User: The target is a bacterial multi-ubiquitin domain-containing protein.

Target sequence: MEREKDQQHDDHGKENVTITIDDNPWTVHRGHHTVAELKTLAGVPLAYDLDRVIDGKFEPLPDDGGVTIKGGEIFISHVKDGSSS

Starting binder: SELAKINRVLDLISTFYLDIDDEDLPDTEIESQINDIQIAIDDIKGIKVSKSSFKESLFLLEDIEKYYKKKGKFKFSKQVKSLRIQLIKIINQ

Backbone model:
Amino acid sequence: MEREKDQQHDDHGKENVTITIDDNPWTVHRGHHTVAELKTLAGVPLAYDLDRVIDGKFEPLPDDGGVTIKGGEIFISHVKDGSSS
Amino acid sequence: SELAKINRVLDLISTFYLDIDDEDLPDTEIESQINDIQIAIDDIKGIKVSKSSFKESLFLLEDIEKYYKKKGKFKFSKQVKSLRIQLIKIINQ
């Protein structure tokens, strides 16, 4: 059985939280993650788009951007549209 | 690497934002996190950075600045504002 805190309180931002990518749960550190990192974690090709689902709406994430993960975030991948926007 | 230095700035700012959302921090911890961000920002001066990469971090710093102003912790609010202004200068270089 894994302890929820395997380090002392002297470090901050090291907590693990759960997110969802394409309906699969993943455990990641809370804090900053790159979009490319999340794609790689979930086996999503880097050429695909990754959207964050917020209040039932899809917010596209820049390929070269990042996200701040608090826990419970939901992401959906999809092939890129042939038009840029 | 330059990417690692950029990512450290992003990580420290996101962590600070989430830490204040999670609990009230003691003043010594606030000072420590502000200092760590200052050091990391100094480390990226002169590096070309993507504006899209830092847009979220600027919003987070603005929210932290407002949070401490609302709490009456004006010293920390001013320090966070200074970090935000320095980061804006780097992004616009």
């Amino acid at each position: 059985m894994e302890r929820e805190k395997d380090q002392q309180h002297d470090d901050h931002g090291k907590e693990n939280v759960t997110i969802t990518i394409d309906d699969n749960p993943w455990t990641v550190h809370r804090g900053h993650h790159t979009v490319a990192e999340l794609k790689t974690l979930a086996g999503v090709p880097l050429a695909y788009d990754l959207d964050r689902v917020i209040d039932g709406k899809f917010e596209p994430l820049p390929d070269d951007g990042g996200v701040t993960i608090k826990g419970g975030e939901i992401f959906i991948s999809h092939v890129k549209d042939g038009s840029s926007s | 690497s330059e990417l690692a230095k950029i990512n450290r700035v992003l990580d420290l700012i996101s962590t600070f934002y989430l830490d204040i959302d999670d609990e009230d921090l003691p003043d010594t911890e606030i000072e420590s996190q502000i200092n760590d961000i200052q050091i990391a920002i100094d480390d990226i001066k002169g590096i070309k950075v993507s504006k899209s990469s830092f847009k979220e971090s600027l919003f987070l710093l603005e929210d932290i600045e407002k949070y401490y102003k609302k709490k009456g912790k004006f010293k920390f609010s001013k320090q966070v504002k200074s970090l935000r202004i320095q980061l804006i200068k780097i992004i616009n270089q």

Model: All structures and binding effects here are evaluated by computer, and none is measured.

User: What does p.Ser14Asp do in the binder's first helix?

Model: Ser14 has no known partners, since the starting binder lacks a reliable pose. The mutant is predicted to bind worse. It also lacks one, so contacts offer no explanation.

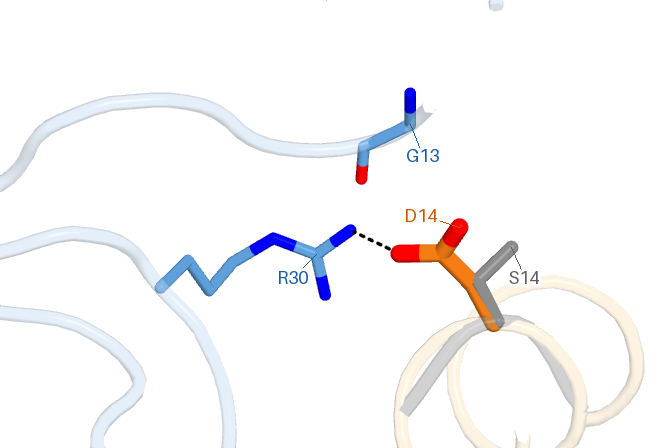
Superimposed view of p.Ser14Asp with target Gly13 and Arg30 (old side chain gray, new orange, target blue). Each close-up shows one of several predicted models, with close polar atoms joined by dashes; the description keeps to bonds found in a majority of the models.

User: And p.Asp11Ser with p.Asp22Phe?

Model: Neither first-helix aspartate has defined contacts. Predicted binding is reduced, the pose stays uncertain, and neither substitution can be singled out.

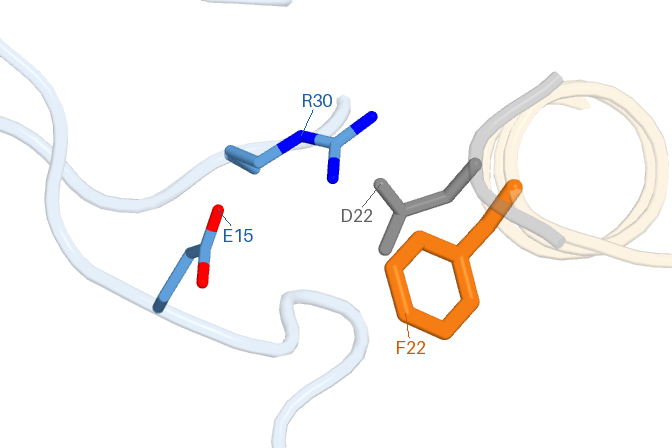
p.Asp22Phe with target Glu15 and Arg30.

User: What about p.Asp21Glu?

Model: Asp21, on the same helix, has no established partner. Predicted binding is essentially unchanged, and the longer acid brings no settled pose.

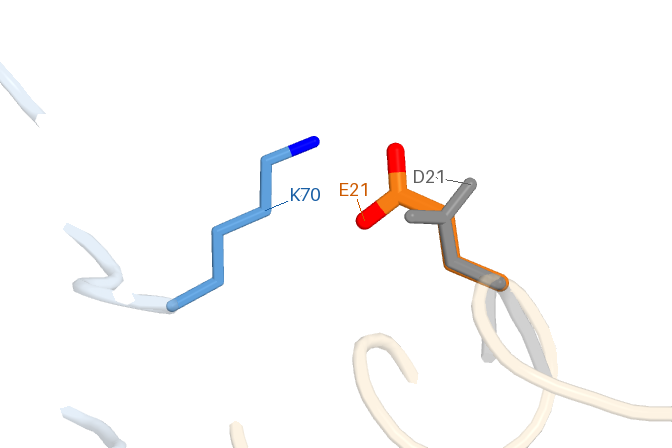
Superimposed view of p.Asp21Glu with target Lys70.

User: And p.Gln33Ser, in the second helix?

Model: Gln33's contacts are likewise unknown. The mutant performs about the same in silico, still without a dependable placement.

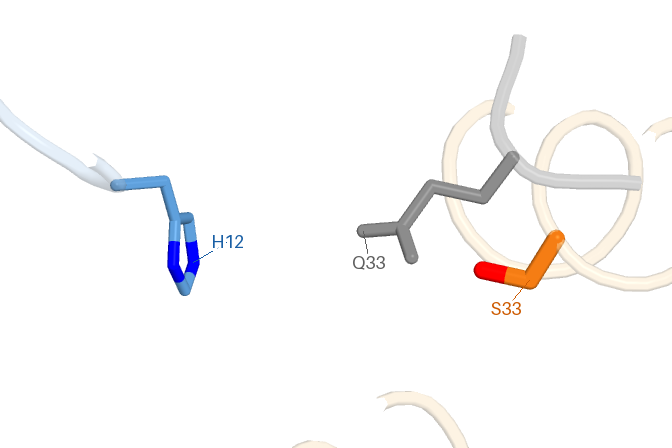
p.Gln33Ser with target His12.

User: How does p.Ser14Glu fare?

Model: It replaces the same unplaced serine and is predicted to bind better, becoming the baseline. A credible pose emerges, with Glu14 hydrogen-bonding to the target's His32 backbone and resting against its Thr68, both in strands. Glutamate is one carbon longer than aspartate, which probably supplies the necessary reach.

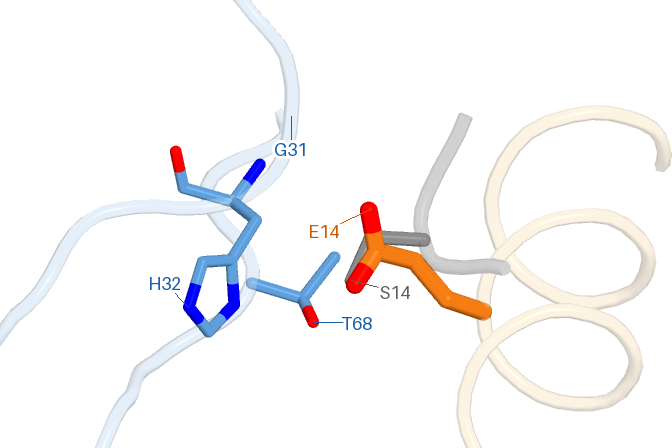
p.Ser14Glu with target Gly31, His32 and Thr68.

User: What happens with p.Leu18Glu?

Model: Leu18, a helical turn along, lies against target Arg30 and Thr68, and its backbone hydrogen-bonds to that arginine. Predicted binding is sharply reduced, and the pose becomes unreliable. Even with arginine nearby, a charge seems a poor replacement for nonpolar packing.

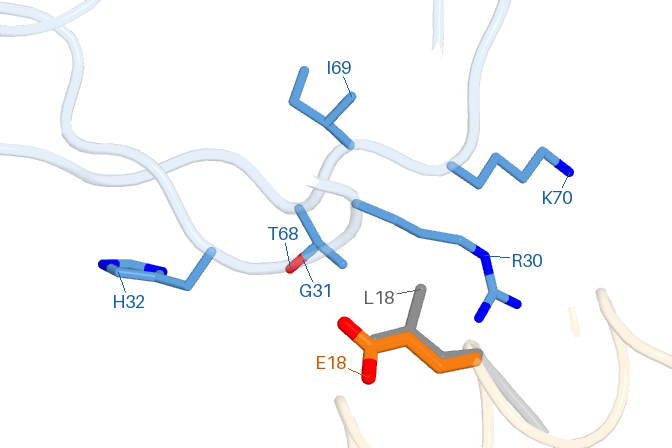
Superimposed view of p.Leu18Glu with target Arg30, Gly31, His32, Thr68 and Lys70.

User: And p.Tyr17Asp?

Model: The binder's Tyr17 leans on target Thr68 and Lys70. This mutant underperforms badly in silico, with no clear pose. A short acid probably cannot cover the threonine's methyl group and the lysine's carbon chain as a ring does.

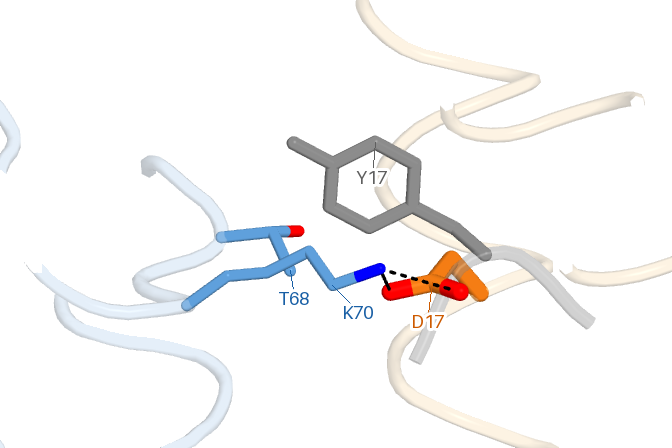
p.Tyr17Asp with target Thr68 and Lys70.

User: What of p.Glu14Tyr?

Model: Glu14 bonds to the target's His32 backbone and touches its Thr68. The mutant is predicted to bind far worse and loses its defined placement. The ring may be too bulky, and it lacks the carboxylate that accepts the hydrogen bond.

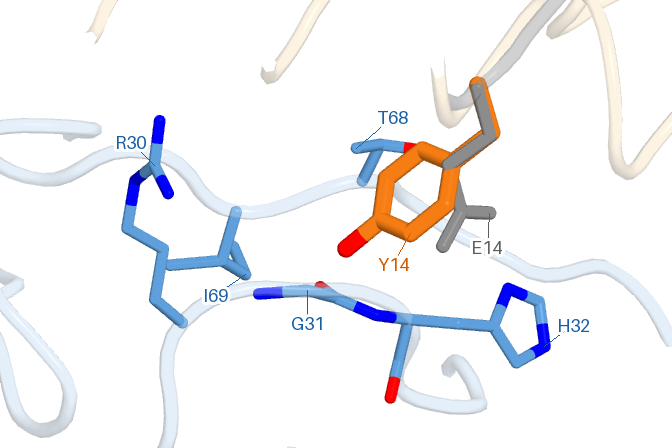
Superimposed view of p.Glu14Tyr with target Arg30, Gly31, His32, Thr68 and Ile69.

User: And p.Glu14Trp together with p.Lys55Trp?

Model: Glu14 has those same contacts, while Lys55, in the binder's third helix, hydrogen-bonds to the target's Pro60 backbone and touches its Pro62. Predicted binding is greatly reduced, leaving no trustworthy pose. Losing Glu14 could suffice, but the two effects cannot be separated.

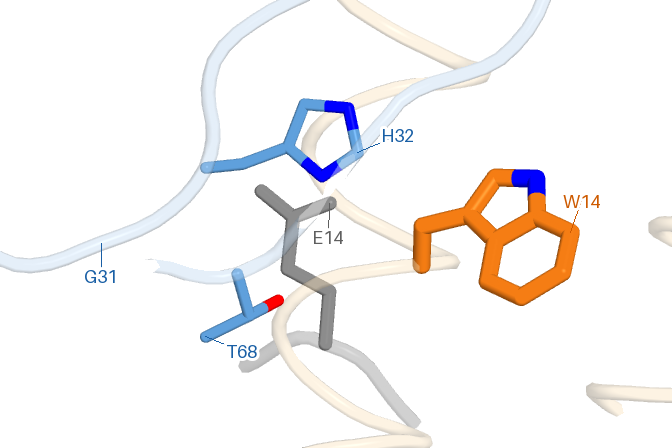
p.Glu14Trp with target Gly31, His32 and Thr68.

User: How about p.Lys55Phe?

Model: This removes the lysine that meets target Pro60 and Pro62. The mutant outperforms the baseline in silico and replaces it. Phe55 sits against target Glu59 and Pro62, and aromatic packing on proline plausibly outweighs the lost hydrogen bond. The binder's Ser52 also gains contact with target Pro62 and a hydrogen bond to Asp64, though binder Asp22 now approaches the like-charged target Glu15.

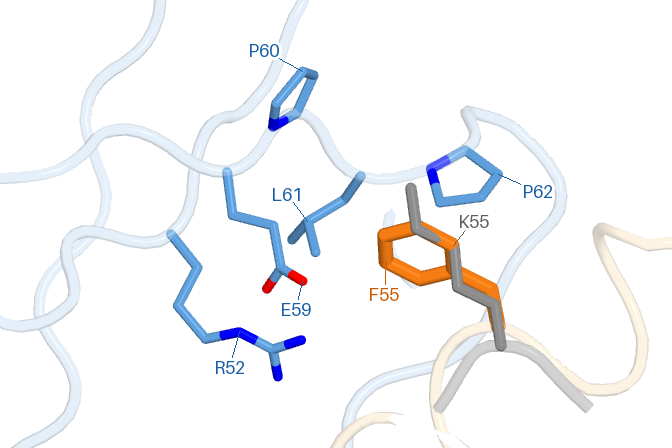
p.Lys55Phe with target Arg52, Glu59, Pro60, Leu61 and Pro62.

User: What does p.Asp63Gln do?

Model: Asp63, in the third helix, only grazes target Lys70. Predicted binding is improved, making this the baseline. Gln63 has no lasting target contact, so the effect may be indirect. Binder Glu14 now bonds to target His32 itself instead of its backbone, and binder Tyr17's backbone bonds to target Lys70. Binder Asp21 loses a salt bridge to target Arg30, and binder Ser52 its bond to target Asp64.

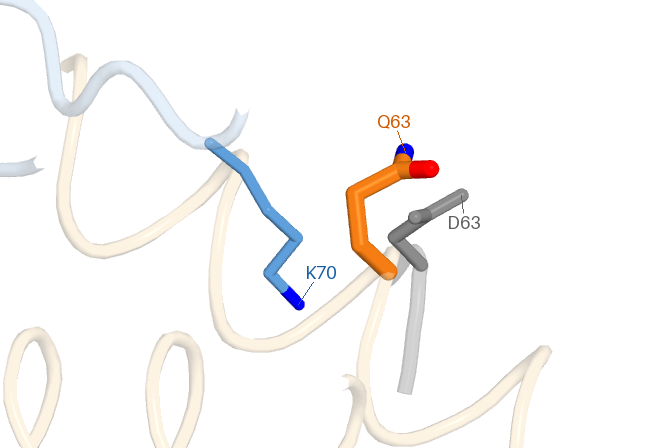
p.Asp63Gln with target Lys70.

User: And p.Leu18Thr with p.Asp22Glu?

Model: Leu18 covers target Arg30, Gly31 and Thr68, with a backbone bond to the arginine. Asp22 touches target His12 and forms a salt bridge with Arg30. The pair is predicted to bind much worse, with no firm pose. Smaller, polar threonine may sacrifice leucine's packing, but Glu22 could contribute too.

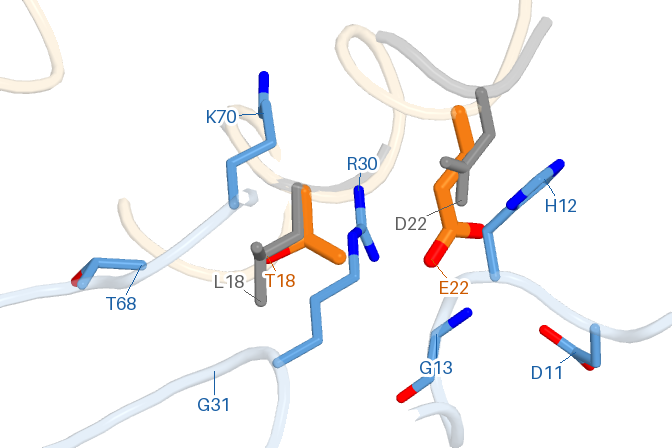
Superimposed view of p.Leu18Thr and p.Asp22Glu with target His12, Arg30, Gly31, Thr68 and Lys70.

User: What about p.Phe59Met?

Model: The third helix's Phe59 rests on the target's strand residues Arg52 and Ile54. In silico, the mutant underperforms by a wide margin and its placement is uncertain. Methionine is also hydrophobic, so the ring's flat, rigid shape probably matters.

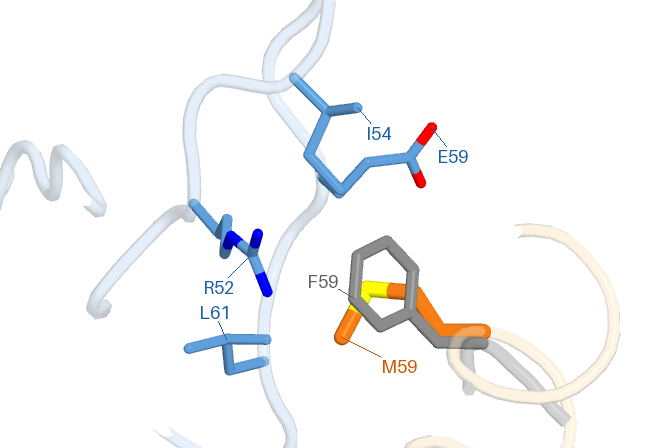
p.Phe59Met with target Arg52, Ile54, Glu59 and Leu61.

User: And p.Asp21Phe?

Model: Asp21 now lies against target Lys70. Predicted binding is about level, so the baseline stays. Phe21 keeps that contact and binder Leu18 joins it, perhaps offsetting three lost links from binder to target: Glu14 to His32, Tyr17's backbone to Lys70, and Asp22 to Arg30.

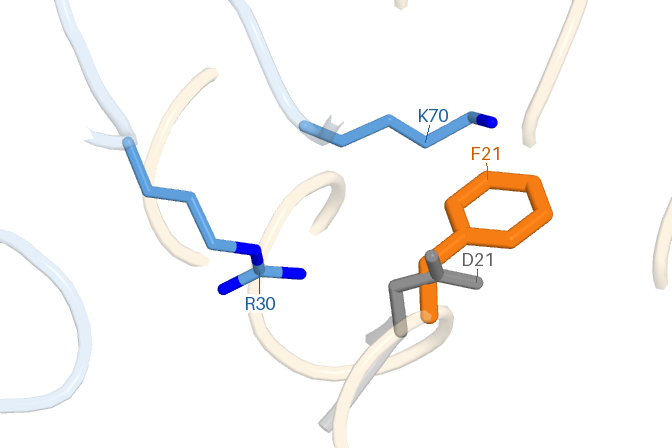
p.Asp21Phe with target Arg30 and Lys70.

User: What if p.Ile20Val accompanies p.Asp21Phe?

Model: Ile20 just brushes target Lys70, which Asp21 contacts. This mutant is predicted to bind better, and both substitutions enter the baseline. Phe21 and binder Leu18 meet target Lys70, and Phe21's backbone bonds to target Arg30. The binder's Tyr17 and Asp22 links are lost again, but its Glu14 keeps target His32. Since Phe21 alone is neutral, Val20 makes the difference in this pairing. It has no persistent target contact, so it may simply let the helix settle differently.

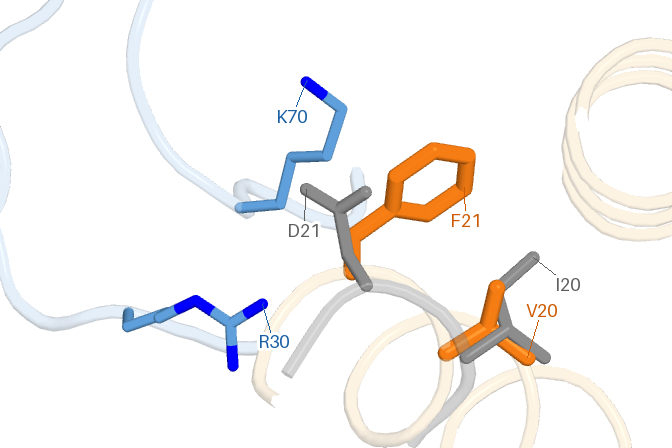
p.Ile20Val and p.Asp21Phe with target Arg30 and Lys70.

User: How does p.Glu14Tyr fare on this baseline?

Model: Glu14 now hydrogen-bonds to and nestles against both target His32 and Thr68. Predicted binding is again sharply reduced, with no reliable pose. Tyrosine apparently cannot reproduce that polar fit.

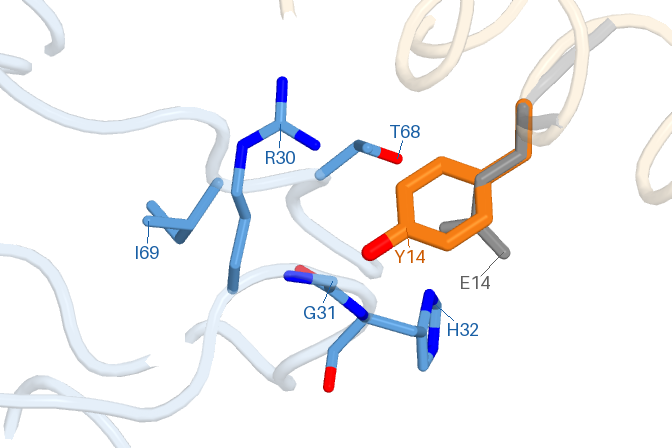
Superimposed view of p.Glu14Tyr with target Arg30, Gly31, His32, Thr68 and Ile69.

User: Which design is best overall?

Model: The one combining p.Ser14Glu, p.Ile20Val, p.Asp21Phe, p.Lys55Phe and p.Asp63Gln. It is predicted to bind far better than the start, with a confidently modelled interface.

Its sequence: SELAKINRVLDLIETFYLDVFDEDLPDTEIESQINDIQIAIDDIKGIKVSKSSFFESLFLLEQIEKYYKKKGKFKFSKQVKSLRIQLIKIINQ

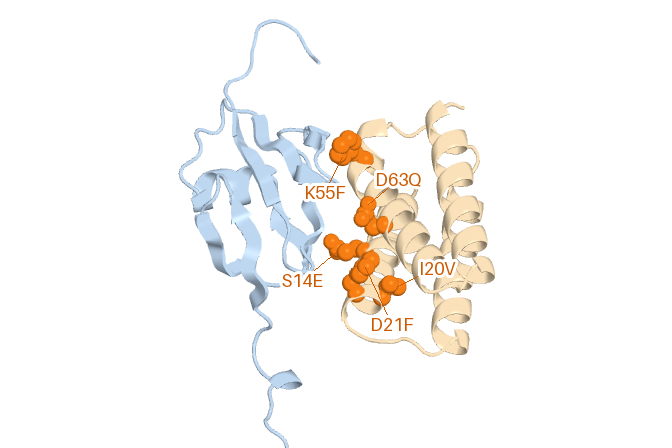
The final complex, with the target pale blue, the binder pale orange and side chains differing from the start as orange spheres.

User: What does this target want from a binder?

Model: The predictions favor two helices combining a polar anchor with broad packing. On the binder's first helix, glutamate at 14 reaches target His32 and Thr68, while Tyr17 and Leu18 cover the target surface around Arg30, Thr68 and Lys70. Phe21 extends that cover, with a predicted gain only alongside Val20.

On the third helix, they favor phenylalanine at 55, against target Glu59, Leu61 and Pro62, and at 59, against target Arg52 and Ile54, with glutamine over aspartate at 63. Binder Glu56 forms a salt bridge with target Arg52 and bonds to the Thr68 backbone, and binder Leu60 touches that threonine, though neither position is tested.

The predictions argue against aspartate or tyrosine at binder position 14, acids at 17 or 18, and trading the ring at 59 for methionine.